Target, the serine-protein kinase RsbW from Urinicoccus: MNDFLSLSFPRKKDYIPVARLTTSYLASLKNLDLDTIEDLRMIVTEACNLSYFLQEDQGDISLKISLGKEEITFAISCPYPEKIKEDDGSLMSESIIRSLADDLDYRDSTMLIFKSIYTDQ

Starting nanobody (VHH): QVQLVESGGGLVQAGGSLRLSCAASGAYYEMWHVTWFRQAPGKEREFVAAVWADIPAMTYLPSVKGRFTISRDNAKNTVYLQMSSLKPEDTAVYYCGGIGEVGSTFSTQDGYWGQGTQVTVSS

Structure prediction before any mutation:
């Protein structure tokens, strides 16, 4: 069974640091190295930026963080992923996620991000 | 408004080094991170490196890790990208930009996106 944490927060910039802090804490529970923690912080921040930017008047941002033995998965609300192409900033945020994560997929109004995790144990 | 200007590009032989600068004009203050991107001819722009404002942390594209170093000098409102062990595949136009608390800010409309500086690495 993978552990998970689900967050639902208003579409306001003030809550993105909460997602970032939560991600950092969950990563520390897995004893991940600092480089991996920083990659995950960047990924979740840009994922929240995209969700915030693309969601418009769709209400709260929904984020699920799943912790597996060898991977971390982010699932975040993204109802209009086709709009990414309409804005250079959204394209750059997506580029950051694709550069740092192992996979990025869109389905069911959700952005799914997969990151393999390494530990020096 | 913050405007960013890249400099330091040029022609260099493989194995050489360059230092790129990203100077902020106007009030330079707490962007969440300052990020370098690059775009080679016929390719999409790709992330290279970022440095955070709130902690001394840096993130790198895996293929440049160990060869490139990003750093900040807040007194000069400048971010640097030190590039070493350069390869022909590093040839691109390099851009810097900043991302604030909310949303993407790499739009040229907001002035968070530079004009770019050309780096050419010859064999």
């Amino acid at each position: 069974m993978n552990d998970f944490l689900s967050l639902s927060f208003p579409r306001k910039k003030d809550y993105i640091p909460v997602a970032r802090l939560t991600t950092s804490y969950l990563a520390s529970l897995k004893n991940l190295d600092l480089d991996t923690i920083e990659d995950l912080r960047m990924i979740v921040t840009e994922a929240c930026n995209l969700s915030y930017f693309l969601q418009e008047d769709q209400g709260d941002i929904s984020l699920k963080i799943s912790l597996g033995k060898e991977e971390i998965t982010f699932a975040i609300s993204c109802p209009y992923p086709e709009k990414i192409k309409e804005d250079d900033g959204s394209l750059m945020s997506e580029s950051i996620i694709r550069s740092l994560a192992d996979d990025l997929d869109y389905r069911d109004s959700t952005m799914l991000i997969f990151k393999s995790i390494y530990t020096d144990q | 408004q913050v405007q960013l200007v890249e400099s330091g590009g040029g022609l260099v032989q493989a194995g050489g080094s360059l230092r790129l600068s990203c100077a902020a004009s106007g009030a330079y203050y707490e962007m969440w991170h300052v990020t370098w991107f690059r775009q080679a001819p016929g390719k999409e722009r790709e992330f290279v490196a970022a440095v955070w404002a709130d902690i001394p942390a840096m993130t790198y594209l895996p293929s440049v890790k160990g060869r490139f170093t990003i750093s900040r000098d807040n007194a000069k409102n400048t971010v640097y990208l030190q590039m070493s062990s350069l390869k022909p595949e590093d040839t691109a136009v390099y851009y810097c930009g900043g991302i604030g608390e909310v949303g993407s800010t790499f739009s040229t409309q907001d002035g968070y996106w530079g004009q770019g500086t050309q780096v050419t690495v010859s064999s």

The site was almost entirely helical. On the target, Met42, Met92, Ile96 and Leu100 offered a hydrophobic surface, accompanied by basic Lys13, Arg20 and Arg41 and acidic Asp35, Glu38, Asp39 and Glu46. The starting nanobody met the region around Arg20 and Met42 with CDR1 and CDR2, while its framework residues Phe37, Arg45, Phe47 and Trp113 covered the target helix bearing Met92 and Ile96. Numbering is sequential along each chain and follows no antibody scheme. All structures and outcomes here were computed, and none was tested experimentally.

The first design swapped Trp32→Asp in CDR1, and predicted binding improved. The tryptophan had rested against target Ile16 and Thr45, whereas the aspartate formed a salt bridge with target Arg20. That charge pair was apparently worth more than the ring's packing, even though binder Lys65 lost its salt bridge to target Asp35. This became the running best.

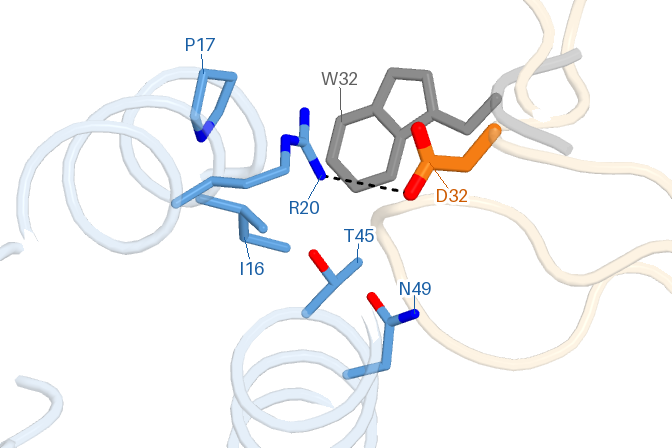
Trp32→Asp, with the old side chain in gray, the new one in orange, and target Ile16, Pro17, Arg20, Thr45 and Asn49 in blue. In every panel, a dashed line is a polar contact in that particular model; a bond that most other predictions lack is treated as absent in the text.

Next door, His33→Met sharply reduced predicted binding. The histidine had lain against target Met42 and hydrogen bonded to Glu46. Methionine cannot donate such a bond, which may account for the loss, but the complex was modelled too uncertainly to say where the new side chain went. His33 stayed.

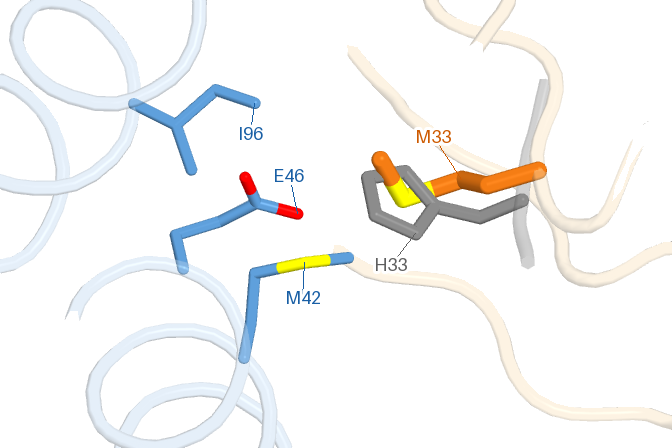
His33→Met, shown with target Met42, Glu46 and Ile96.

In CDR3, Gly111→Val ranked worse than the running best. The glycine had no consistent partner, while valine reached target Phe53 and Gly89. Binder Ile99 also gained contact with target Asn49 and Phe53, but binder Trp52 came off target Thr45. Perhaps a branched residue strained a backbone that glycine had accommodated easily. The swap was dropped.

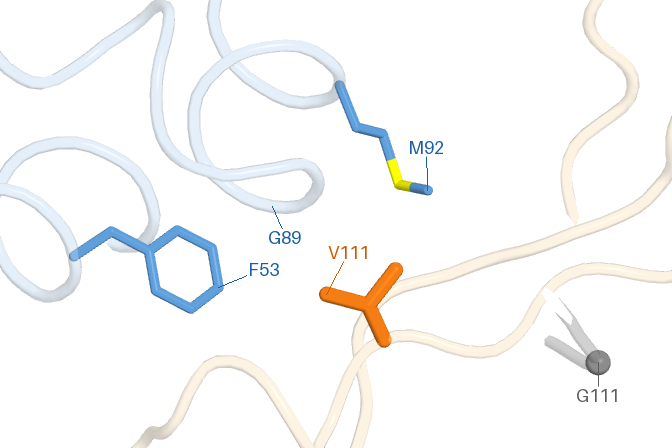
Gly111→Val near target Phe53, Gly89 and Met92, with the old binder superimposed on the new pose.

With Gln109→Leu, also in CDR3, predicted binding was essentially unchanged. Leucine leaned on target Phe53, where glutamine had made no steady contact, but binder Asp110 came close to target Asp87. Repulsion between those acids may have cancelled a hydrophobic gain, and Gln109 was retained.

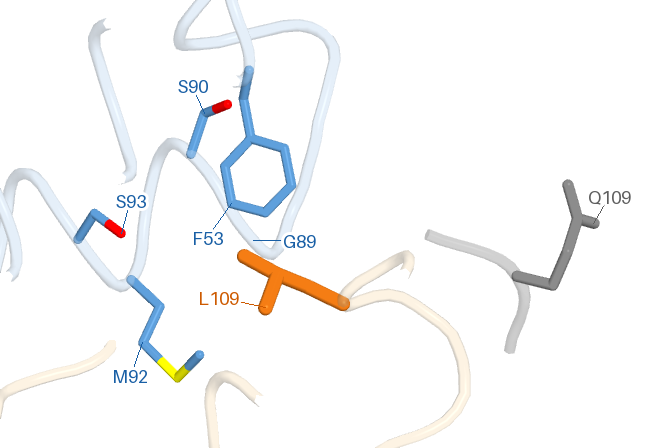
Gln109→Leu with target Phe53, Gly89, Ser90, Met92 and Ser93, the old binder overlaid on the new pose.

The CDR2 swap Ile55→Asp ranked far worse. Isoleucine had only grazed target Arg41, and aspartate made a salt bridge with it, so the contacts do not explain the result. The cost of desolvating a carboxylate, or of placing it beside binder Asp54, could have contributed. The running best still carried Asp32 as its only change.

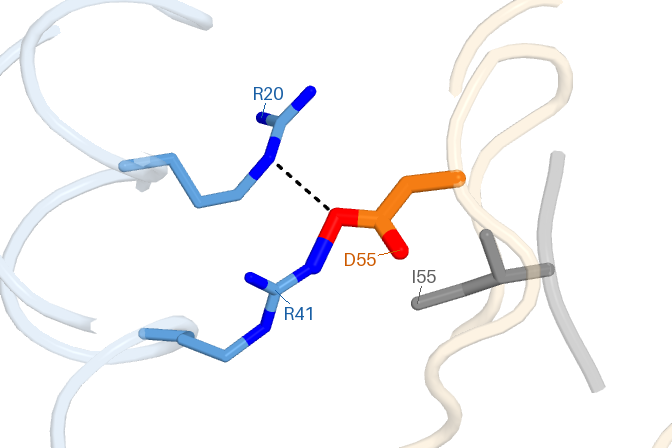
Ile55→Asp beside target Arg20 and Arg41.

Further along CDR2, Thr59→Asn improved predicted binding. Threonine had sat against target Met42 and Leu100. Asparagine preserved that packing and added hydrogen bonds to target Asp39 and the backbone of Glu38, while binder Ile55 settled against target Arg41. An amide seems well suited to this boundary between hydrophobic and acidic surface, since it can donate hydrogen bonds without adding much bulk. Asn59 joined Asp32 in the running best.

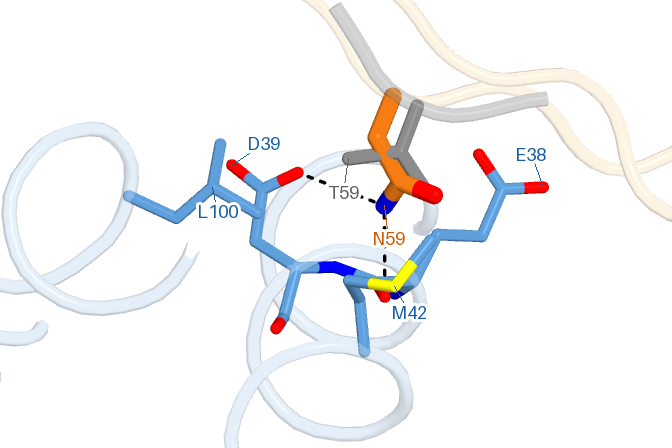
Thr59→Asn among target Glu38, Asp39, Met42 and Leu100.

Predicted binding was greatly reduced by Trp52→Leu in CDR2. The indole had spanned target Arg20, Arg41, Met42 and Thr45, of which leucine reached only Arg20 and Met42. Binder His33 also lost its packing against target Met42, and binder Phe47 its backbone hydrogen bond to target Ser95. A salt bridge gained between binder Asp54 and target Arg20 did not compensate. The broad ring probably helped seat the surrounding interface, and it was kept.

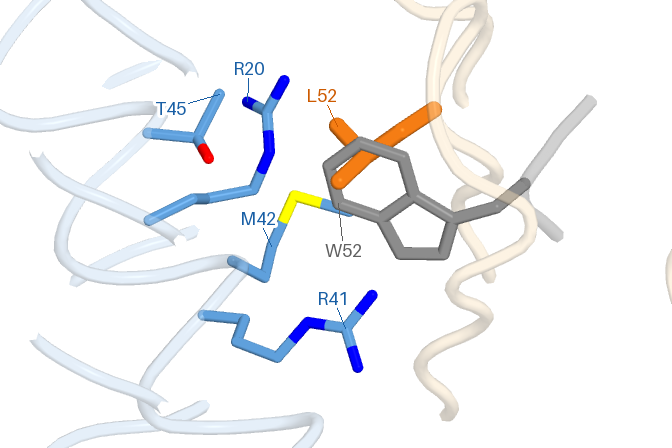
Trp52→Leu with target Arg20, Arg41, Met42 and Thr45.

Ala57→Thr, in the same loop, ranked worse and was discarded. Either side chain touched target Glu38, so the differences lay elsewhere. Binder Ile55, Asn59 and Gln109 lost their packing against target Arg41, Leu100 and Phe53, respectively, although binder Phe106 picked up Phe53. The extra bulk may have nudged CDR2 away from a close fit.

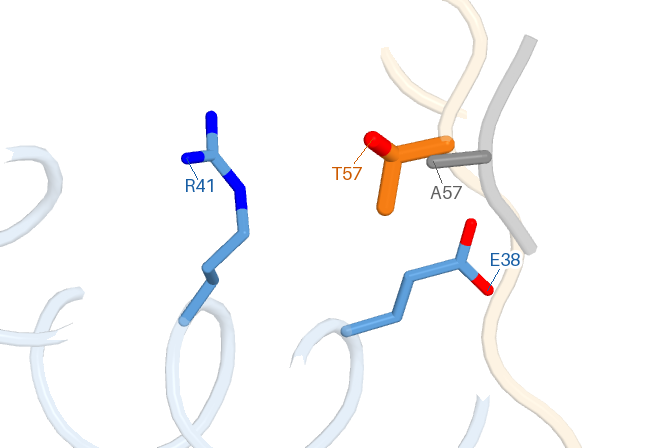
Ala57→Thr next to target Glu38 and Arg41.

Back in CDR3, Ser104→Pro left predicted binding about the same. Serine had merely brushed target Lys13 and Asp14, and proline made no lasting contact. There seemed to be little for this side chain to lose, and the swap was not carried forward.

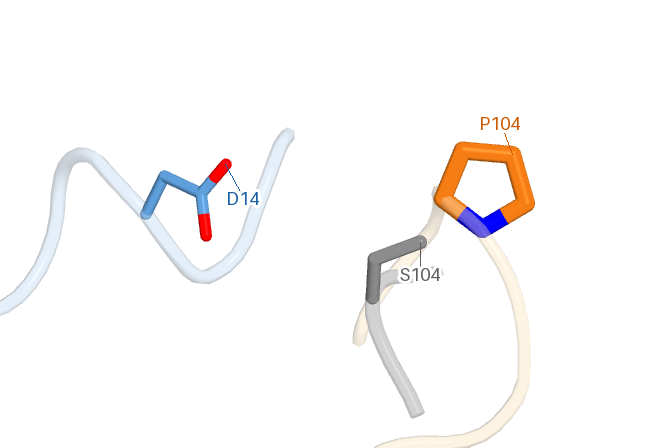
Ser104→Pro, shown with target Asp14.

The design with Phe106→Thr in CDR3 ranked about level with the running best. The phenylalanine, which began the run on target Met92, was by now modelled against Lys13, Ile16 and Tyr52. Threonine held none of these contacts, suggesting that the ring contributed little in that arrangement. Phe106 remained in place.

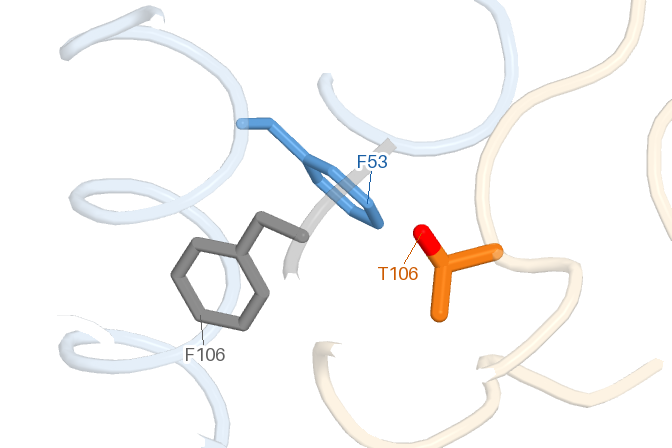
Phe106→Thr and target Phe53, with the old binder laid over the new pose.

Predicted binding was effectively unchanged by Glu101→Leu in CDR3. Both side chains only skimmed target Lys13, so removing the charge broke no established salt bridge. Binder Phe106 lost contact with that lysine at no evident cost. The running best kept its glutamate.

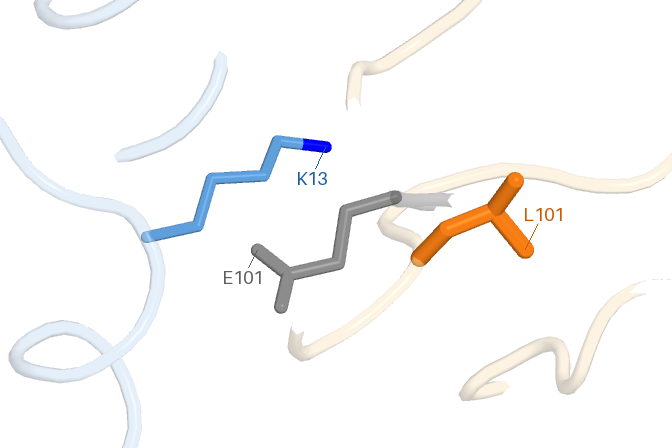
Glu101→Leu near target Lys13.

The adjacent swap, Val102→Pro, ranked better. Valine had scarcely reached target Lys13, but the pose shifted and proline lay against target Ile16 and Pro17. Binder Glu101 now formed a salt bridge with Lys13, and the backbones of binder Gly103 and Ser104 hydrogen bonded to target Asn49. In exchange, binder Phe106 left target Lys13 and Tyr52, and binder Gln109 left target Phe53. Proline restricts the backbone, and it plausibly favored a loop shape that presented its neighbors to the target. Pro102 was carried forward with Asp32 and Asn59.

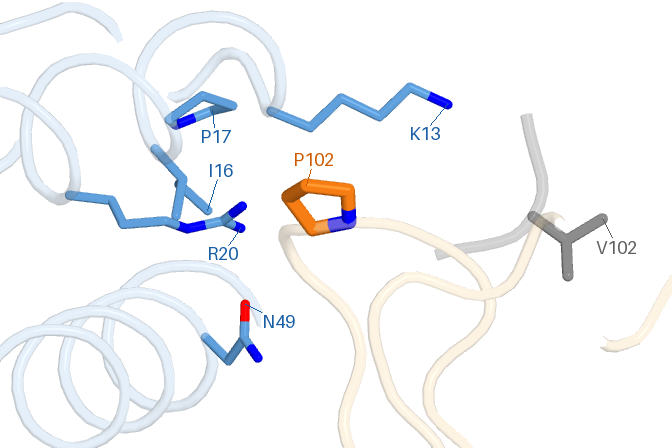
Val102→Pro with target Lys13, Ile16, Pro17, Arg20 and Asn49, the old binder superimposed on the new pose.

On that background, Asn59→Phe in CDR2 ranked far worse. The ring contacted target Glu38, Asp39 and Met42, but the amide's hydrogen bonds and its packing against Leu100 were gone. Binder Asp32 also lost its salt bridge to target Arg20, binder Ala57 left Glu38, and binder Lys65 traded target Asp35 for Asp39. A large nonpolar group probably fitted this acidic edge poorly and disturbed contacts beyond it. Asn59 stayed.

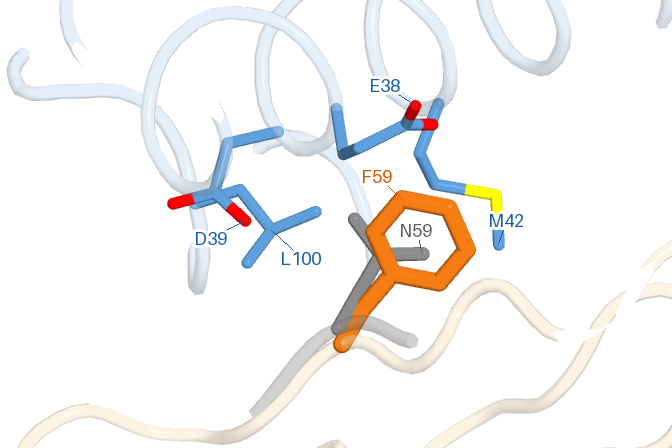
Asn59→Phe among target Glu38, Asp39, Met42 and Leu100.

Phe106→Thr was then tried with Pro102 present, and predicted binding was reduced. In this running best, the phenylalanine nestled against target Gly89, Met92 and Ile96 and made a backbone-to-backbone hydrogen bond with Gly89. Threonine found no stable partner, and the pose shifted. Binder Pro102 came off target Pro17, and binder Gly103 and Ser104 lost their bonds to target Asn49. A previously neutral swap had become costly, most likely because the ring now occupied a different site, and it was not adopted.

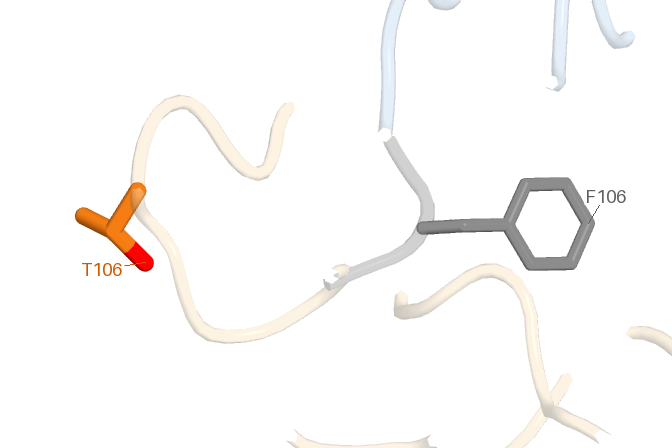
Phe106→Thr, with the old binder overlaid on the new pose and no target residue near enough to draw.

At the same position, Phe106→Asn ranked worse. Asparagine kept none of the phenylalanine's contacts with target Gly89, Met92 and Ile96. Binder Pro102 also lost target Ile16 and Pro17, and binder Ser104 lost its bond to target Asn49. Both small polar replacements thus loosened other parts of CDR3, suggesting that the ring anchored the loop. Phe106 was again retained.

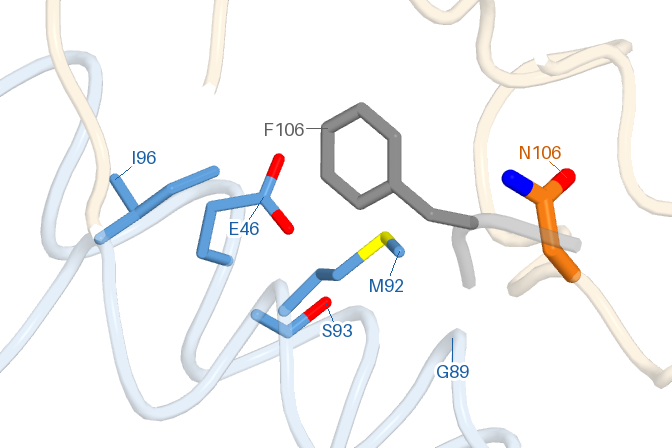
Phe106→Asn with target Glu46, Gly89, Met92, Ser93 and Ile96.

In CDR2, Ala57→Leu reduced predicted binding. Leucine kept alanine's contact with target Glu38 and also reached Arg41, so the contacts alone offer no explanation. Taken with the threonine result, this suggests that a small side chain suited the position, and alanine stayed.

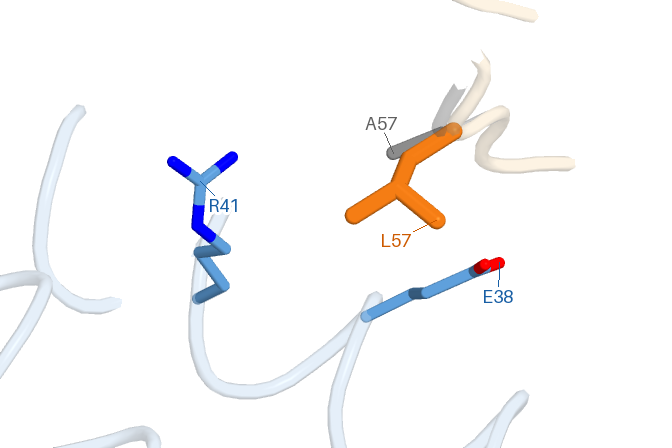
Ala57→Leu beside target Glu38 and Arg41.

The CDR1 swap Asp32→Gln ranked far worse and was set aside. The salt bridge to target Arg20 gave way to glancing contacts with Arg20, Thr45, Glu46 and Asn49. The pose shifted, binder Arg45 left target Met92, and binder Glu101 lost both its packing and its salt bridge with target Lys13. Since aspartate had outranked both tryptophan and glutamine, its advantage probably came from a well-placed negative charge, which polarity alone could not replace.

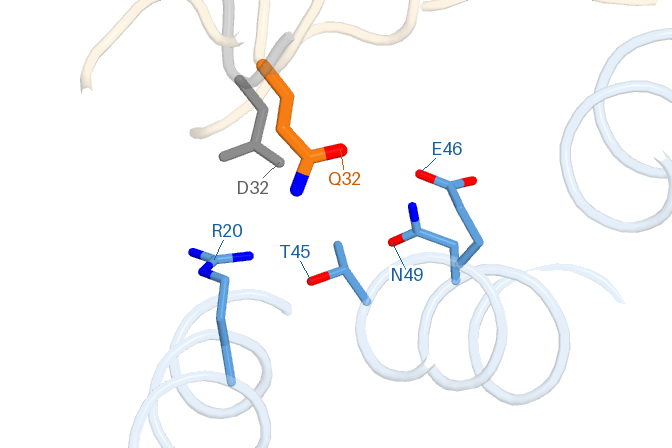
Asp32→Gln with target Arg20, Thr45, Glu46 and Asn49.

The best design overall combined Trp32→Asp, Thr59→Asn and Val102→Pro. It ranked far better than the starting nanobody, and its interface was predicted with confidence.

Final nanobody: QVQLVESGGGLVQAGGSLRLSCAASGAYYEMDHVTWFRQAPGKEREFVAAVWADIPAMNYLPSVKGRFTISRDNAKNTVYLQMSSLKPEDTAVYYCGGIGEPGSTFSTQDGYWGQGTQVTVSS

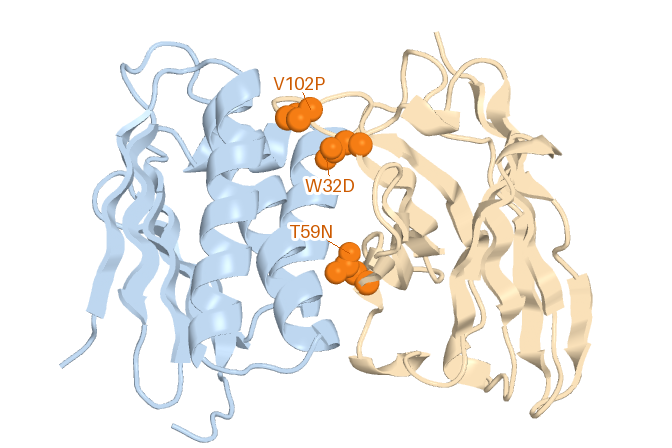
The whole final complex, with the target in pale blue, the binder in pale orange, and the changed side chains Asp32, Asn59 and Pro102 as orange spheres.

For this target, the predictions favored a binder with an acid at position 32 to pair with target Arg20, a histidine at 33 to bond to target Glu46, and a broad aromatic at 52 across target Arg20, Met42 and Thr45. At 59 they favored a compact amide that could bond to target Glu38 and Asp39 while resting on Met42 and Leu100. In CDR3 they preferred proline at 102 against target Ile16 and Pro17 and, alongside it, phenylalanine at 106 against target Gly89, Met92 and Ile96. Binder Phe37, Arg45, Phe47 and Trp113 covered the target's hydrophobic helix in both the starting and final models, although no swap tested them.

The changes to avoid, by the same predictions, were loss of the charge at binder position 32, nonpolar replacements at 33 or 59, a smaller side chain at 52, aspartate at 55, added bulk at 57 or 111, and small polar residues at 106 once Pro102 was present.